The site on GroES, the co-chaperonin of Oenococcus oeni, posed a problem of polar recognition. Made mostly of loops and strands, it mixed acidic and basic side chains with exposed backbone and offered little hydrophobic surface, so a binder had to replace water with well-placed partners of its own. All structures and binding effects described here were computed, and they would need experimental confirmation.

The target sequence: MIKPLGDRIVLSIDQPEEEKVGGILIANNAKEKPVMGSVVAISETSVGDSKAPKSVKVGDKVMFDKYAGSQVTIDGEDYLIVHEKDILGVL

The starting design, a 92-residue minibinder that met the target through its third and fourth helices: SARERAAQRLLPRFLESLGRTDPELAREYERFKAELRRPGITDLEAGKTVQRANGAHAPRMAEFARQNGLSASVETDLEDEFREVMKDAPEQ

Co-folded model of the target and the binder:
Amino acid sequence: MIKPLGDRIVLSIDQPEEEKVGGILIANNAKEKPVMGSVVAISETSVGDSKAPKSVKVGDKVMFDKYAGSQVTIDGEDYLIVHEKDILGVL
Amino acid sequence: SARERAAQRLLPRFLESLGRTDPELAREYERFKAELRRPGITDLEAGKTVQRANGAHAPRMAEFARQNGLSASVETDLEDEFREVMKDAPEQ
């Protein structure tokens, strides 16, 4: 697993809600739904004025800004790297 | 705020530098913006498009920040401005 630096958190996306089934989006209009993900890694290393996150732990389910985050693919799996400030809430 | 204004001034410099050093990636930025303006694009599609654009351009923004002595927080502000300007397509 990638180890993030600074204030970054690595998420796995809990839902794309059924949009991968043949490219057909059924049942879920995600127009106004919050985007949710699970924390899979958290920076343990501050970098300059970018401080290691304190608000989450691995395994937390979080909501975040749908436009935030950098998509990365590691070993064929997609993850989203966000900054701590992009987390809207911890469930 | 002063940080938002600083990032607003930095973004054009980043894009100009990108056009010189990685013109293919600079063209990708324009393609991402065009996709966000596509009639009928859904919120889900728009979010995914922005996240892909962020991922594709983040290494170059990091390099730009290092070359210009920007702090980590200013680099983050640049990333934020990058996505805000990209998202700022006319609502139909």

In the first trial, the binder bearing S71T/A72L was predicted to hold the target far worse than the starting design. Binder Ser71, in a loop, had grazed target Asp49, while Ala72 on helix 4 had made a backbone hydrogen bond to that aspartate and rested against target Ser50. The variant had no reliable pose, so crowding by the larger side chains was only a guess.

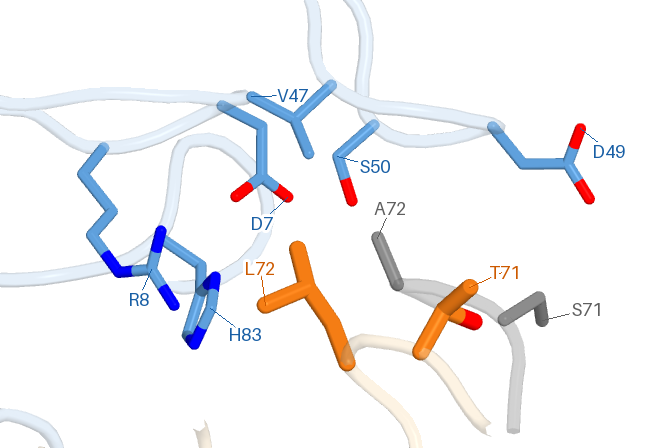
S71T/A72L near target Asp49 and Ser50, with old side chains gray, new ones orange and target residues blue. These views use one predicted model apiece and draw its polar contacts as dashes; a bond that most other predictions lack is treated as absent in the text.

For predicted binding, L44K/D80N was severely detrimental. Binder Leu44 on helix 3 had leaned on target Glu19, whereas lysine found no steady partner. Binder Asp80 had formed a salt bridge with target Lys85, which the neutral asparagine only brushed. Binder Asn54 also lost its hydrogen bond to target Tyr67, and binder Arg83 its salt bridge with target Asp86. The lost charge pairs were a plausible cause.

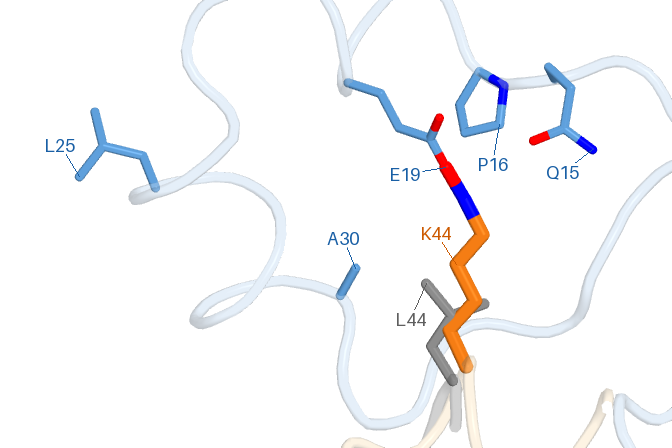
L44K near target Pro16 and Glu19.

The K48Y/S71H form performed far worse in the predictions than the best design so far, still the starting one. Binder Lys48 had made no steady contact and Ser71 only a marginal one. With no trustworthy pose for the two new rings, the contacts left the loss unexplained.

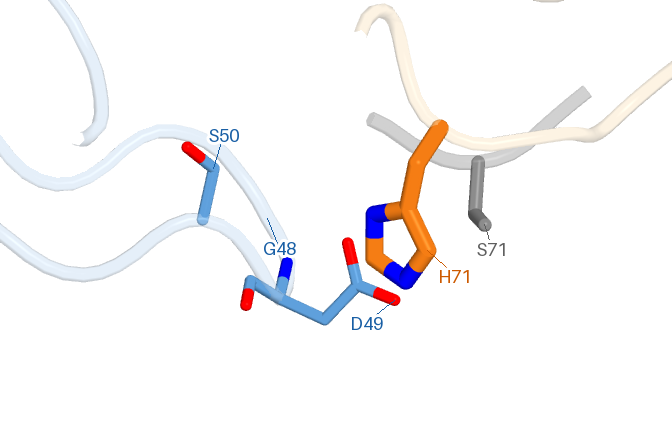
S71H, laid onto the earlier pose, near target Asp49 and Ser50.

With G55N/R83H, predicted affinity fell steeply. Binder Gly55 had lain just within reach of target Ser70 and Gln71, where a side chain might not fit. Binder Arg83 had covered target Tyr67 and Ala68 and paired with Asp86, a reach that histidine lacks. No dependable pose emerged to test either idea.

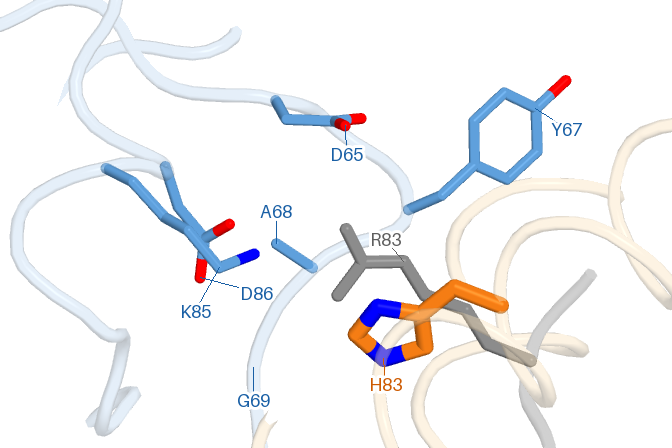
R83H near target Tyr67, Ala68 and Asp86.

The predicted interface of D43E/R52Y was much poorer than that of the best design so far. Binder Asp43 had sat against target Lys31 and Lys66, a natural place for an acid, and binder Arg52 had skimmed target Gln71. Glutamate kept the charge, yet the variant could not be placed with confidence, and the reason was unclear.

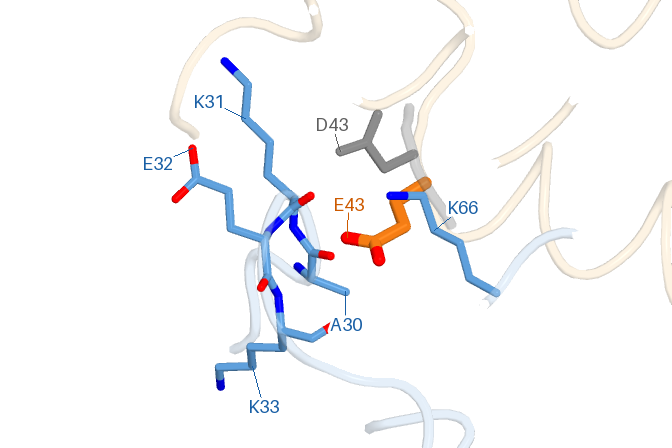
D43E, laid onto the earlier pose, near target Lys31 and Lys66.

The binder carrying Q51R/T76D was expected to bind less well. Binder Gln51 had hydrogen-bonded to the backbone of target Lys66 and Ala68, paired its own backbone with target Gln71 and lain against Leu80. Arginine kept most of this but lost the bond to Ala68. On helix 4, binder Thr76 had rested on target His83 and Lys85; aspartate hydrogen-bonded to the histidine but brought negative charge close to target Asp7. Either the missing bond or the repulsion could have contributed.

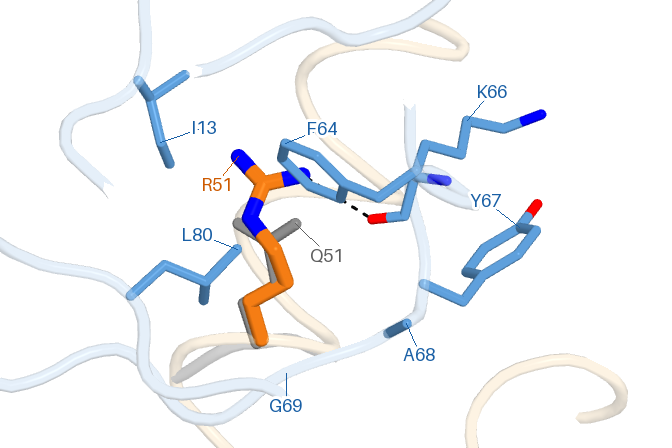
Q51R near target Lys66, Ala68 and Leu80.

In the modelling, D43E/Q51H was highly detrimental to binding, leaving no credible pose. Glutamate again lengthened the acid facing the target's two lysines, and a rigid imidazole might not have reproduced the backbone bonds of binder Gln51. Because D43E had appeared in another large loss, histidine could not be singled out.

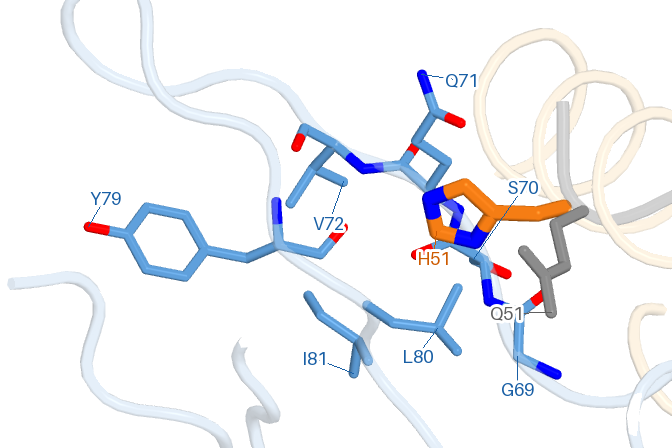
Q51H, laid onto the earlier pose, near target Gln71 and Leu80.

The L44Y/Q51F form was computed to perform far below the best design so far. Tyrosine added bulk where binder Leu44 had met target Glu19. Phenylalanine might have suited target Leu80, but it could offer no hydrogen bonds to the loop backbone. The pose was too uncertain to check this.

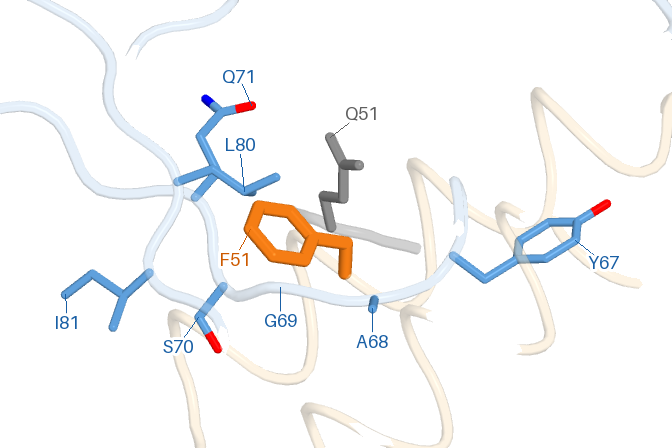
Q51F, laid onto the earlier pose, near target Ala68 and Leu80.

When A72K/S73Y went in, predicted affinity dropped sharply. Binder Ala72 and Ser73 had both held target Asp49 through their backbones, and the serine had added a side-chain hydrogen bond. Lysine might have complemented that acid, but no convincing pose survived, suggesting that this end of helix 4 needed small residues.

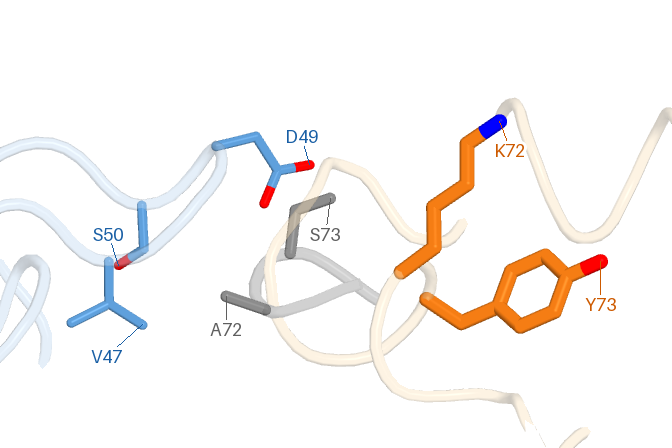
A72K/S73Y, laid onto the earlier pose, near target Asp49 and Ser50.

For Q51L/T76I, the predicted interface was far weaker, with no well-defined pose. Leucine removed the amide that had bonded to the target's loop, and isoleucine removed a hydroxyl beside target His83 and Lys85. Both put hydrocarbon against polar groups, which may have been costly.

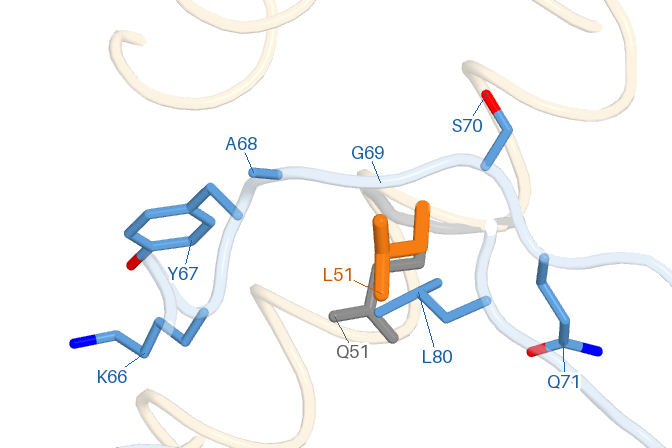
Q51L, laid onto the earlier pose, near target Lys66, Ala68 and Leu80.

The binder with V50I/K87D was predicted to hold the target less tightly. Binder Val50 and Lys87 had both lain against target Tyr67, as did their replacements, but binder Asn54 lost its bond to that tyrosine's backbone. An extra carbon or the shorter, oppositely charged side chain may have shifted the fit around the ring.

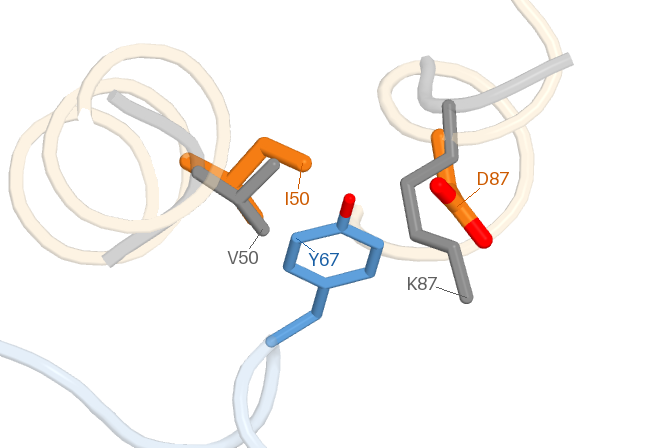
V50I/K87D beside target Tyr67.

As far as computed binding went, Q51W/E79N was very damaging, and the pose became unreliable. Tryptophan was much bulkier than the binder glutamine that had fitted against the target's loop. Binder Glu79 had hydrogen-bonded to target His83, which the shorter, neutral asparagine might have struggled to reach.

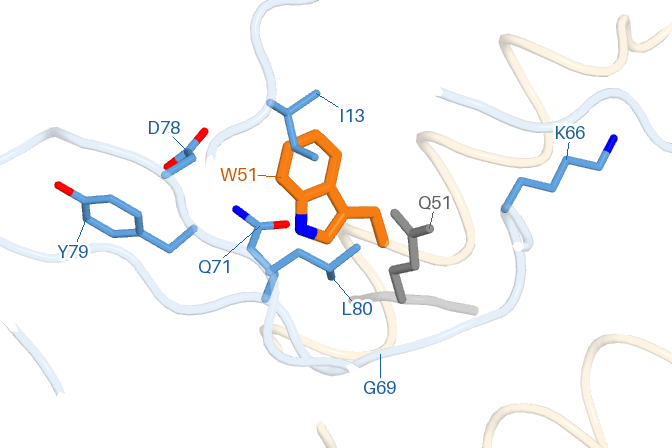
Q51W near target Lys66, Gln71 and Leu80.

The V50E/S73Y form fared far worse in prediction than the best design so far. It put a charge where binder Val50 had met the ring of target Tyr67, and again replaced the small serine that held target Asp49. Both seemed poor matches, though no firm pose was available to separate them.

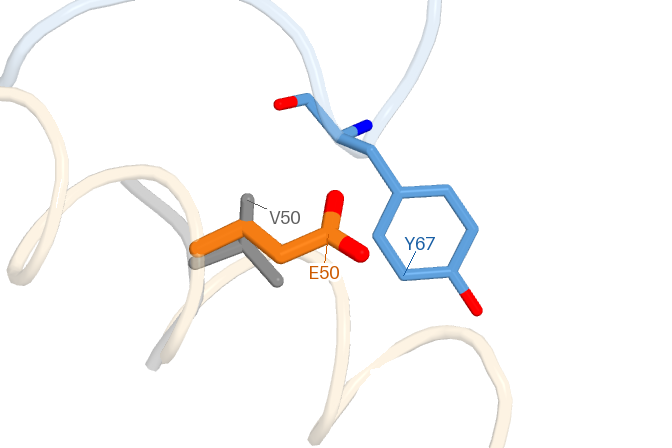
V50E, laid onto the earlier pose, beside target Tyr67.

On introducing L44R/K48R, predicted affinity rose, and this became the best design so far. Binder Arg44 gave up the leucine's contact with target Glu19 and found no steady replacement. Binder Arg48, unlike the lysine before it, lightly touched target Gln71, and binder Arg52 now settled against that glutamine. Closer packing there may have helped, though neither mutation could be credited alone. Since the Glu19 contact was evidently dispensable, the earlier L44K/D80N loss pointed more toward Asp80.

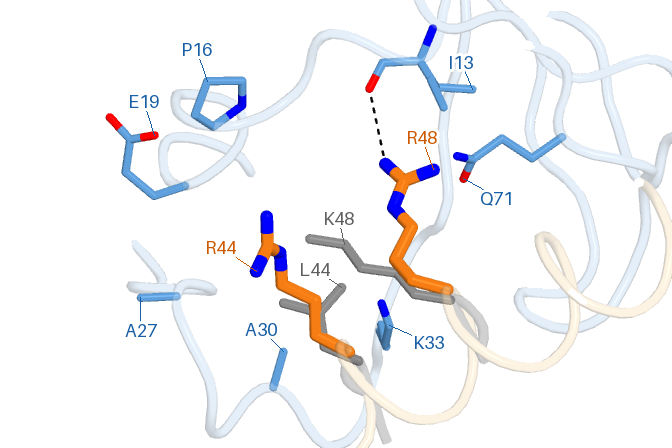
L44R/K48R near target Glu19 and Gln71.

With R83Q/D88E added to this design, the predicted interface was about equally good, and the pair was not kept. Binder Gln83 stayed on target Tyr67 but lost the arginine's contact with Ala68 and salt bridge with Asp86. It also removed a positive charge near target Lys85, so these effects may have cancelled. Neither acid at binder position 88 made steady contact.

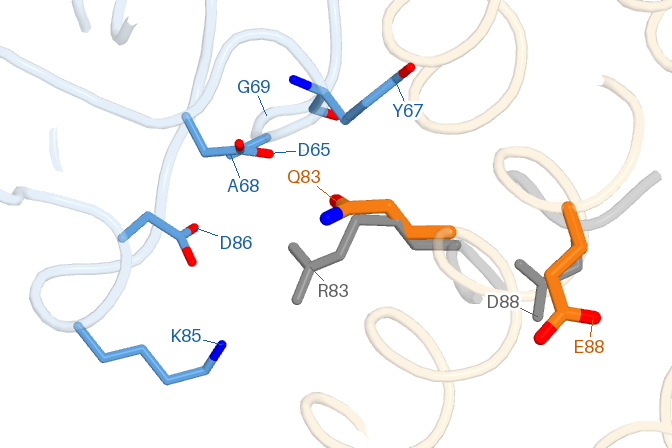
R83Q/D88E near target Tyr67, Lys85 and Asp86.

The binder bearing R83Q/P90A, also built on L44R/K48R, was predicted to bind better than that design and was kept. Binder Gln83 made the same trade as before, while Ala90 just reached target Tyr67, which the proline had not steadily contacted. Removing proline may have let the end of helix 4 sit more comfortably. The contrast with the previous trial hinted at P90A, but it was never tested alone and D88E also differed.

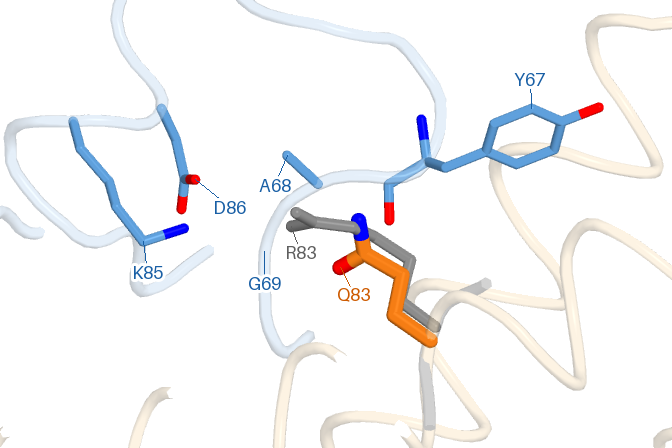
R83Q near target Tyr67, Lys85 and Asp86.

The best design overall carried L44R/K48R/R83Q/P90A and was predicted to bind far better than the start, with a confidently modelled interface: SARERAAQRLLPRFLESLGRTDPELAREYERFKAELRRPGITDREAGRTVQRANGAHAPRMAEFARQNGLSASVETDLEDEFQEVMKDAAEQ

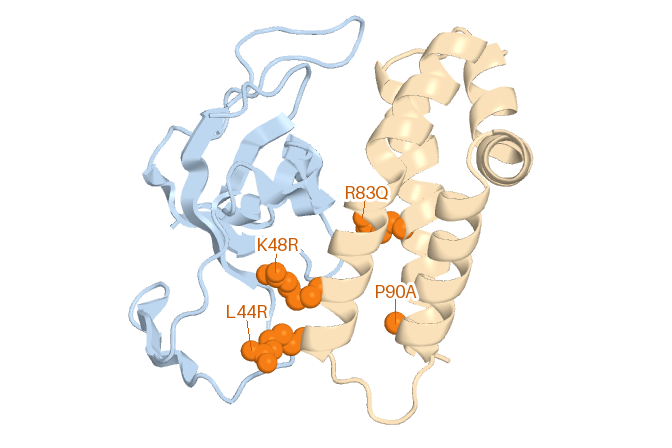
The final complex, with the target pale blue, the binder pale orange and the changed side chains as orange spheres.

Taken together, the predictions favored a polar core on helix 3, with binder Gln51 and Asn54 offering their amides to the backbone of the target loop from Lys66 to Gly69. Around target Tyr67 they favored a compact hydrophobic residue at binder position 50, with Gln83 and Lys87 alongside, and near target Gln71 they favored arginines at 48 and 52. Small residues suited binder positions 72 and 73, beside target Ser50 and Asp49, and neutral Thr76 suited target His83. Binder acids answered the target's bases: Asp43 paired with Lys66, Glu75 and Glu79 with Arg8, and Asp80 with Lys85.

The predictions argued against replacing Gln51, adding bulk at binder positions 71 to 73, neutralizing Glu79 or Asp80, and placing an acid at 50, 76 or 87, although each warning rested on paired mutations. The modelled gains came from changes at the rim that left the central hydrogen bonds intact.